What shapes predicted antibody binding to a DUF721 domain-containing protein

The target is a DUF721 domain-containing protein from a Saprospirales bacterium, possibly one domain of it: MFHKKYNDRKISEVLDEFIQKNKRIQIHHELKLIQDAWKSEMGDMINGYTSKFFIKHGKLEITLTSAPLRAELSMSKPKVIKLLNEKIGYHIIKEIVLR

The starting antibody Fv, with heavy (HC) and light (LC) chains each numbered sequentially: VH: EVQLVESGGGLVQPGGSLRLSCAASGFTLTFNIMHWVRQAPGKGLEWVASIVDLLDNIYYADSVKGRFTISADTSKNTAYLQMNSLRAEDTAVYYCARNSDKNIYIFEYWGQGTLVTVSS VL: DIQMTQSPSSLSASVGDRVTITCRASQSIGSYLAWYQQKPGKAPKLLIYSASSLQSGVPSRFSGSRSGTDFTLTISSLQPEDFATYYCQQGLGYPLTFGQGTKVEIK

The predicted pose of the binder on its target:
């Protein structure tokens, strides 16, 4: 049995850390694309009410500071998803949750 | 400077049709809410119809549902109200209005109005 | 549907008077309430939004307040240009509805 002089981390732990770092980079990149598309496509009024974005596994959560606007957008979620994904150029967004 | 200009009003017989236009300038219709509000002579204000441009969320007052059609043409920056099967009680000044950025169901900008008279 | 009951229907007042107009919603609308001023032959003009917030360019003698479903527009010292008809409007949801109006006339 061999053992190195320094504390070796398990290969599974190093691989897990690498995968998590790449996921964070990918999520950050996806959020930037979504935020840019939202800013360019949704107009000044809707952007003025938008405070936060969060995405996980294609589920985009958007925080809006207007209850009436949440109601309006909730009626048209498929159109908003299509508009954003077309601007981005690929299907990042699978569903939208308005908060 | 935001401006709204209505046109298309006039005298029409009961059962007739008119198309009102609302030309917008100083902003784009995209994702704004355009409204029609009417006022019969000597009476108060009555909301008629609304459209959220591009989303095409459309709403009508019960008194006009099935007879009036609201639409918008983003390329012409113009909203429309097609009024069919007109009745005497539709006689009013018709205002076009745009939402406020502070509350989307509040009317911050108004046109000058266009008179529709429905009379034999 | 949300009904807006406005009172009085009309009032007579003199320049310098304090004028109070009330509006009651048939159900809770939070602060989603606007006040408009309309002069003869003109479009309405937004005065107050969110029950109590003064629209840009509106004189500070105008104020709005809310108590539950009761809303009040106050003109602290009536001026000659304030003789007009005033409307409340709920902006919570469709159908969007107005009070019947209050005509403020010179005494």
């Amino acid at each position: 049995m061999f053992h190195k002089k320094y504390n070796d981390r398990k290969i599974s732990e190093v691989l897990d850390e690498f995968i998590q770092k790449n996921k964070r980079i990918q999520i950050h990149h996806e959020l930037k694309l979504i935020q840019d598309a939202w800013k360019s496509e949704m107009g000044d009024m809707i952007n003025g009410y938008t405070s936060k974005f969060f995405i996980k596994h294609g589920k985009l959560e958007i925080t809006l500071t207007s209850a009436p606007l949440r109601a309006e957008l909730s009626m048209s979620k498929p159109k908003v998803i299509k508009l954003l994904n077309e601007k981005i150029g690929y299907h990042i967004i699978k569903e939208i949750v308005l908060r | 400077e935001v401006q709204l200009v209505e046109s298309g009003g006039g005298l029409v017989q009961p059962g007739g049709s008119l198309r009102l236009s609302c030309a917008a300038s100083g902003f784009t219709l995209t994702f704004n809410i355009m409204h029609w509000v009417r006022q019969a002579p000597g009476k108060g204000l009555e909301w008629v119809a609304s459209i959220v441009d591009l989303l095409d969320n459309i709403y009508y007052a019960d008194s006009v549902k099935g007879r009036f059609t609201i639409s918008a043409d983003t390329s012409k920056n113009t909203a429309y109200l097609q009024m069919n099967s007109l009745r005497a009680e539709d006689t009013a000044v018709y205002y076009c209005a745009r939402n406020s950025d502070k509350n989307i169901y509040i009317f911050e900008y108004w046109g000058q109005g266009t008179l529709v008279t429905v009379s034999s | 549907d949300i009904q807006m009951t406005q009172s009085p229907s009309s009032l007579s007042a003199s320049v310098g008077d304090r004028v109070t107009i009330t509006c009651r919603a048939s159900q809770s609308i939070g602060s989603y309430l606007a006040w408009y001023q309309q002069k003869p032959g003109k479009a309405p003009k937004l005065l107050i939004y969110s029950a109590s917030s003064l629209q840009s360019g509106v004189p500070s003698r105008f104020s709005g307040s809310r108590s539950g479903t009761d809303f009040t527009l106050t003109i602290s010292s009536l001026q000659p240009e304030d003789f007009a008809t005033y409307y409340c409007q709920q902006g919570l949801g469709y159908p969007l509805t107005f009070g019947q109006g209050t005509k403020v006339e010179i005494k």

All structures and effects described here come from computation, and none has been confirmed by experiment.

What does HC L55K do to the starting design? It is predicted to be deleterious. In CDR-H2, L55 rests against the target's S76, and its backbone hydrogen bonds to target K79. The variant cannot be placed reliably, so its contacts are unknown, but a second positive charge near K79 could be repelled. The starting design remains the running best.

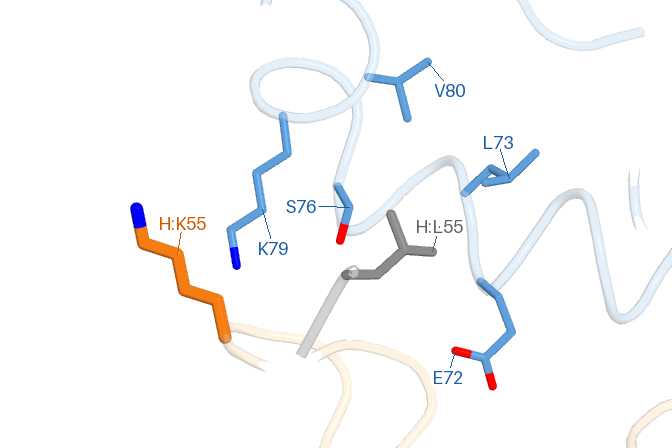
HC L55K laid onto the earlier pose, with the old side chain gray, the new one orange and target residues, including S76 and K79, blue. The close-ups each come from a single predicted structure, whose polar contacts are dashed; the text counts only contacts that most of the models share.

How does HC N32S + I104V fare? Predicted binding is weaker, and the pair is dropped. N32 in CDR-H1 only grazes target M45, whereas I104 in CDR-H3 lies against the target's nonpolar M45, P68 and L69. Shortening both side chains may loosen that fit, but the modelled complex is uncertain and neither substitution can be singled out.

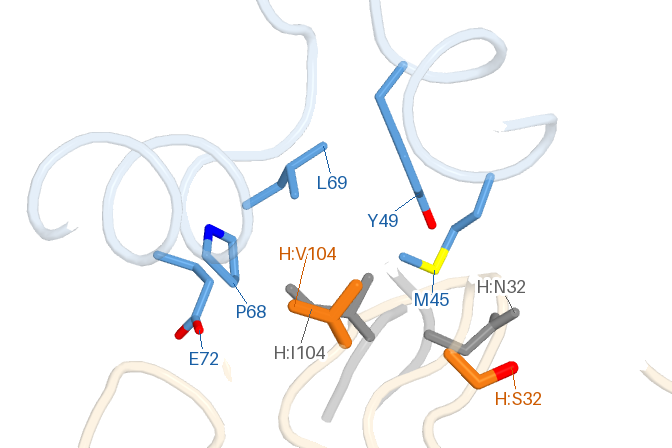
HC N32S + I104V, with target M45, Y49, P68, L69 and E72.

What happens with HC L55N? This substitution is predicted to be harmful and is not kept. Asparagine is close to leucine in size and uncharged, but it sets a polar amide beside target S76. No dependable pose emerges. Since lysine also does worse, the loss of leucine's nonpolar surface may matter more than charge.

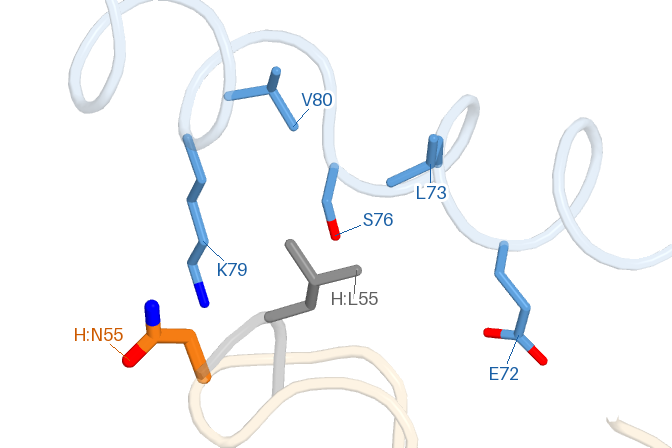
HC L55N laid onto the earlier pose, near target S76, K79 and V80.

And what of HC L55Y? Predicted binding is weaker than for the running best, which stays unchanged. Tyrosine offers ample nonpolar surface, but as a long, flat ring with a hydroxyl. Although the variant's placement is unresolved, the substitutions at this position together suggest that the spot by target S76 and K79 prefers a compact aliphatic side chain.

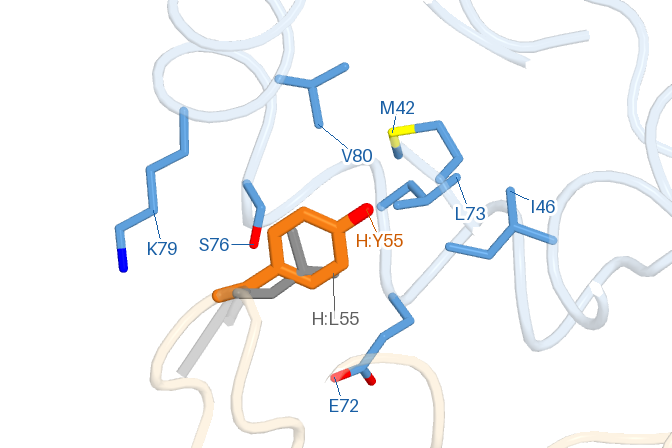
HC L55Y, with target residues including L73, S76, K79 and V80.

What is the effect of HC F31Y + N99L? The pair is predicted to be deleterious and is set aside. F31 in CDR-H1 nestles against target E41, M42, I46 and L83, a largely hydrophobic helical surface, while N99 in CDR-H3 just brushes target M45. One substitution adds a hydroxyl and the other removes a polar amide. Without a trustworthy pose, the contacts cannot tell which is responsible.

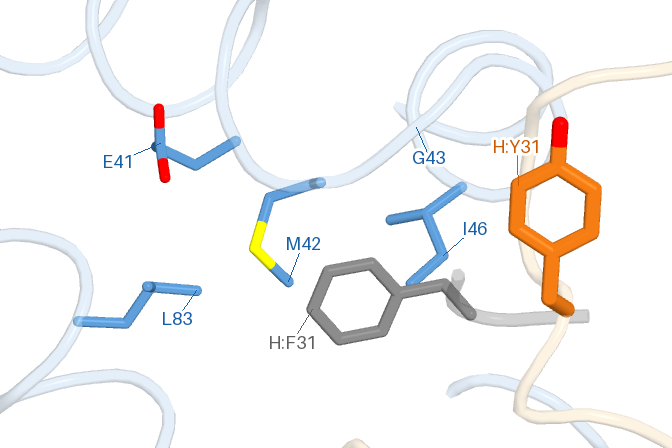
HC F31Y from the F31Y + N99L variant, laid onto the earlier pose near target E41, M42, I46 and L83.

How does the design respond to HC Y105F? Predicted binding weakens, so tyrosine stays. In CDR-H3, Y105 leans on target P68 and E72 and hydrogen bonds to E72. Phenylalanine retains the ring but has no hydroxyl to offer the carboxylate. That missing bond is a plausible cause, though the model gives no firm position for the variant.

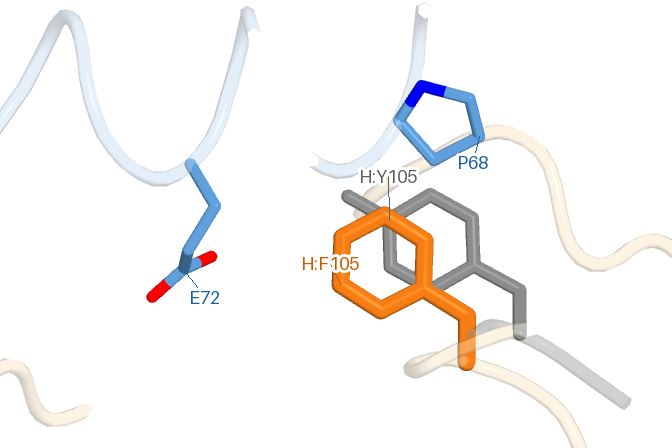
HC Y105F beside target P68 and E72.

What comes of HC F31Y + K102H? It is predicted to be beneficial and becomes the running best. Y31 keeps phenylalanine's contact with target M42 but trades E41, I46 and L83 for G43, in a loop. In CDR-H3, H102 makes the same backbone hydrogen bond to target Y49 that lysine did. Elsewhere, HC L54 takes up the contact with L83 and LC Y32 reaches target A67, while HC L55 loses its bond to K79 and HC Y105 its packing on E72. The new nonpolar contacts may outweigh the losses. Neither substitution can be credited alone, and F31Y has already appeared in a less successful pair.

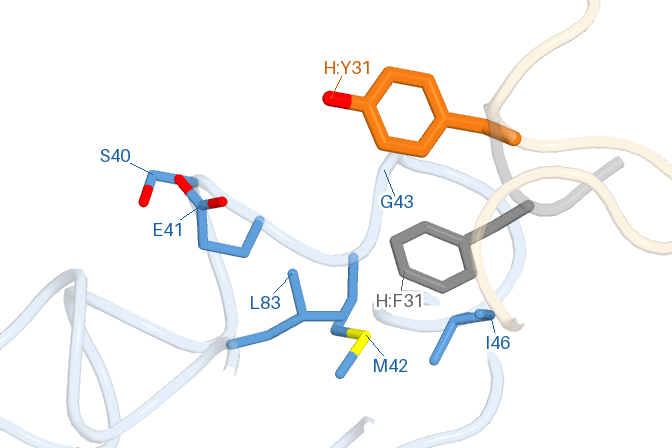
HC F31Y from the F31Y + K102H variant, with target E41, M42, G43, I46 and L83.

Where does HC L55N + LC G91Y lead? Predicted binding is much weaker, and both are discarded. In the running best, HC L55 lies against target E72, L73 and S76, and LC G91 in CDR-L3 makes only glancing contact with target P68. The variant has no credible pose. L55N was unfavorable alone in the starting design, and a tyrosine ring in place of glycine could add crowding, but their shares cannot be separated.

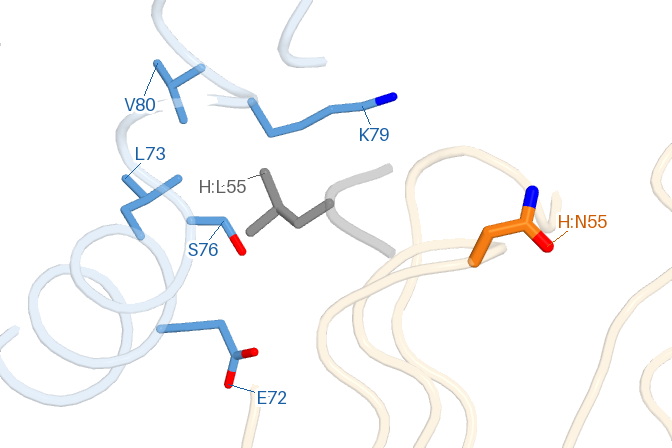
HC L55N from the variant with LC G91Y, laid onto the earlier pose near target E72, L73 and S76.

What does HC V52L change? It is predicted to be helpful and is carried into the new running best. Like valine, leucine at this CDR-H2 position sits against target E72, so the differences lie nearby. HC I33 now meets E72 too, and HC L55 moves from E72 and L73 to V80, recovering its backbone bond to K79. The longer side chain may settle its neighbors into a closer fit, even though the salt bridge from HC D56 to target K79 disappears.

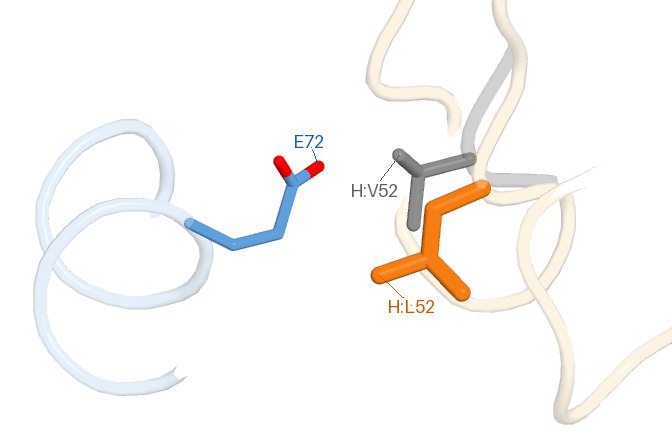
HC V52L next to target E72.

How does HC L54P + LC Y32I turn out? The combination is predicted to be strongly deleterious and is not retained. HC L54 in CDR-H2 covers target M42 and L83, and LC Y32 in CDR-L1 covers target A67 and P68. Proline shortens the reach and constrains the loop, while isoleucine lacks the flat ring that suits packing against a proline. Either could matter, and no reliable complex is available to decide.

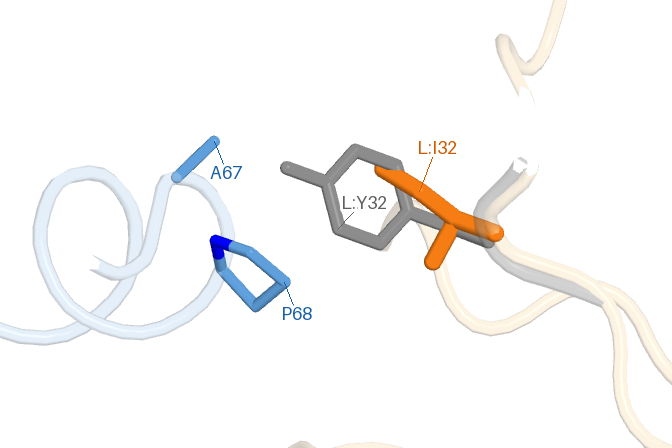
LC Y32I from the variant with HC L54P, laid onto the earlier pose near target A67 and P68.

What about HC L54V + LC Y32R? Here predicted binding is far weaker, leaving the running best in place. Valine may fall short of target M42 and L83, and arginine brings a charge to the nonpolar A67 and P68. The pose is again uncertain. Because these positions only change together, the results suggest that at least one of the original side chains is important, without showing which.

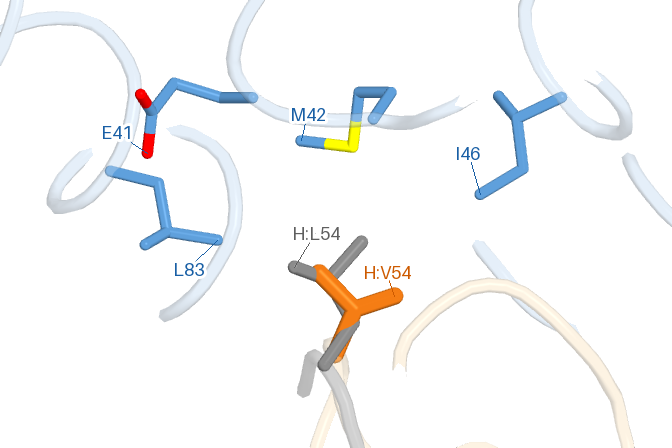
HC L54V from the variant with LC Y32R, with target E41, M42, I46 and L83.

What does HC I104V do on its own? It is predicted to be harmful, and isoleucine is kept. Valine still touches target M45, P68 and L69 but no longer reaches E72. HC N103 gains contact with P68 and HC Y105 a hydrogen bond to the E72 backbone, apparently without making up the difference. Isoleucine's extra carbon probably fills this hydrophobic site better, which also fits the earlier pair containing I104V.

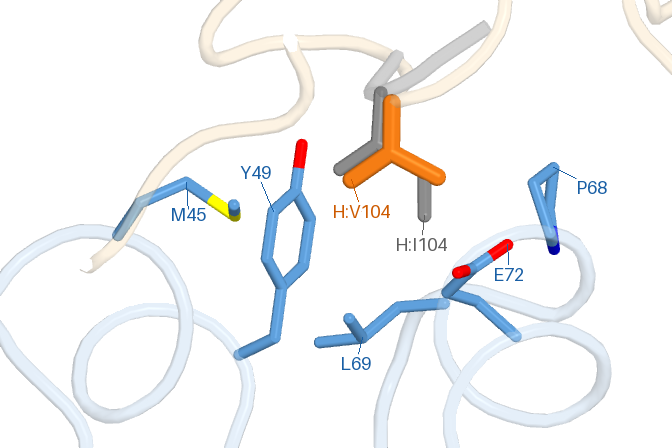
HC I104V among target M45, Y49, P68, L69 and E72.

How does HC N103D compare? Predicted binding is stronger, making this variant the running best. Both residues at this CDR-H3 position hydrogen bond to target Y49 through the backbone, so no new direct contact explains the gain. HC I33 and N99 now press against target M45, and HC Y59 against M75. Meanwhile HC L55 gives up its bond to K79, and HC I104 and Y105 their packing on E72. Aspartate may act indirectly, shifting the loop toward better coverage of the methionines.

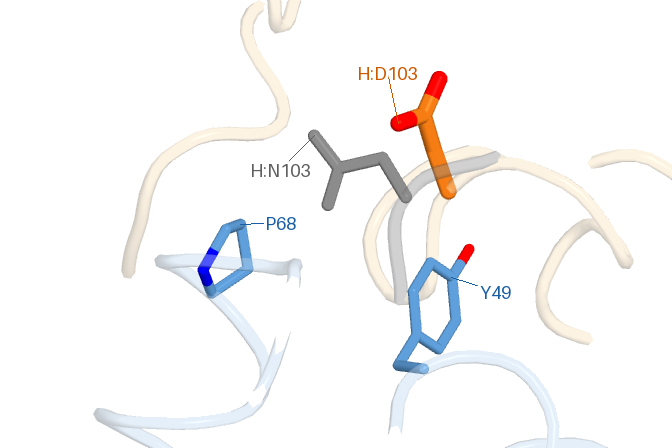
HC N103D with target Y49 and P68.

What follows from HC Y105K? The substitution is predicted to be deleterious and is left behind. Lysine preserves tyrosine's packing on target P68 and its hydrogen bond to that residue's backbone, and it lies against E72, replacing the hydrogen bond there with a salt bridge. HC L55 regains its backbone bond to target K79 but stops packing on it, and HC I33 loses M45. The contacts give no clear cause. Taken with Y105F, the result suggests that a rigid ring and a hydroxyl together suit this site.

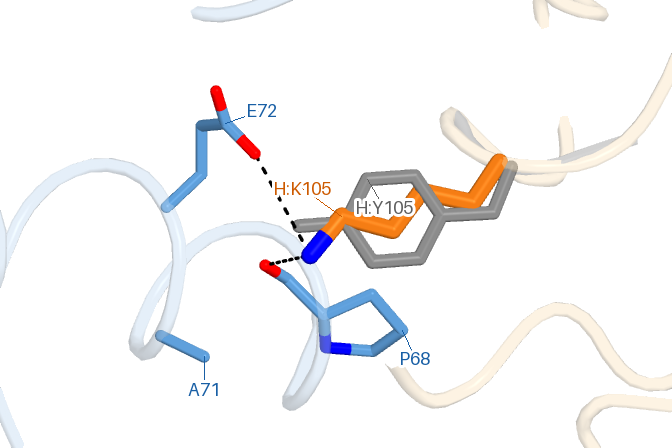
HC Y105K with target P68, A71 and E72.

What is the consequence of HC D101R? It is predicted to be neutral, and the running best keeps aspartate. Either residue in this CDR-H3 position bonds to target Y49 through its backbone, which probably explains why reversing the charge matters so little. HC L55 recovers its bond to target K79 and HC Y105 its packing on E72, with no clear net benefit.

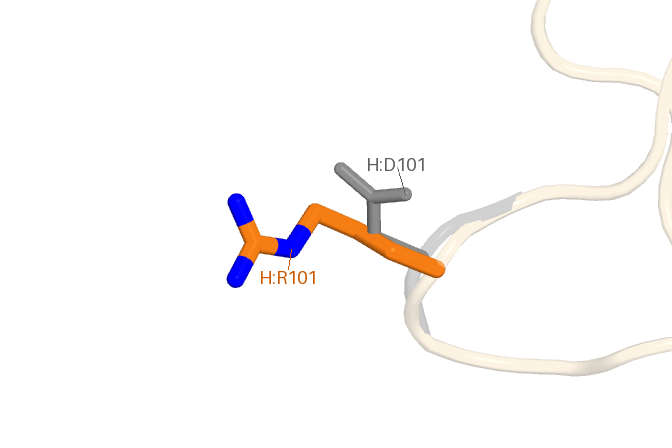
HC D101R, with no target residue close enough to be drawn.

The best design overall carries HC F31Y + V52L + K102H + N103D. Its modelled interface is confident, and its predicted binding is much stronger than that of the starting design.

Its sequence is: VH: EVQLVESGGGLVQPGGSLRLSCAASGFTLTYNIMHWVRQAPGKGLEWVASILDLLDNIYYADSVKGRFTISADTSKNTAYLQMNSLRAEDTAVYYCARNSDHDIYIFEYWGQGTLVTVSS VL: DIQMTQSPSSLSASVGDRVTITCRASQSIGSYLAWYQQKPGKAPKLLIYSASSLQSGVPSRFSGSRSGTDFTLTISSLQPEDFATYYCQQGLGYPLTFGQGTKVEIK

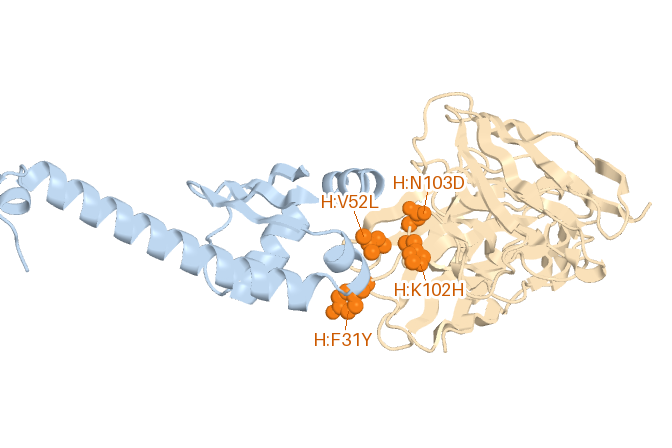
The whole final complex, with the target pale blue, the binder pale orange and the side chains that differ from the start as orange spheres.

For this target, the predictions favor close nonpolar packing on its helices, supported by hydrogen bonds. They favor isoleucine at HC 104 against target M45, Y49, P68 and L69, leucine at HC 55 against S76, K79 and V80, and leucine at HC 52 against E72. Target E72 also takes hydrogen bonds from HC N57 and Y105, with tyrosine preferred at 105. HC L54 over target M42 and L83, and LC Y32 over A67 and P68, appear worth keeping, though they were only changed together.

HC 101 to 103 hold target Y49 through the backbone. Position 101 accepts either charge, aspartate is favored over asparagine at 103, and H102 is supported only together with HC Y31. The predictions argue against lysine, asparagine or tyrosine at HC 55, valine at HC 104, and phenylalanine or lysine at HC 105, even when the lysine offers a salt bridge.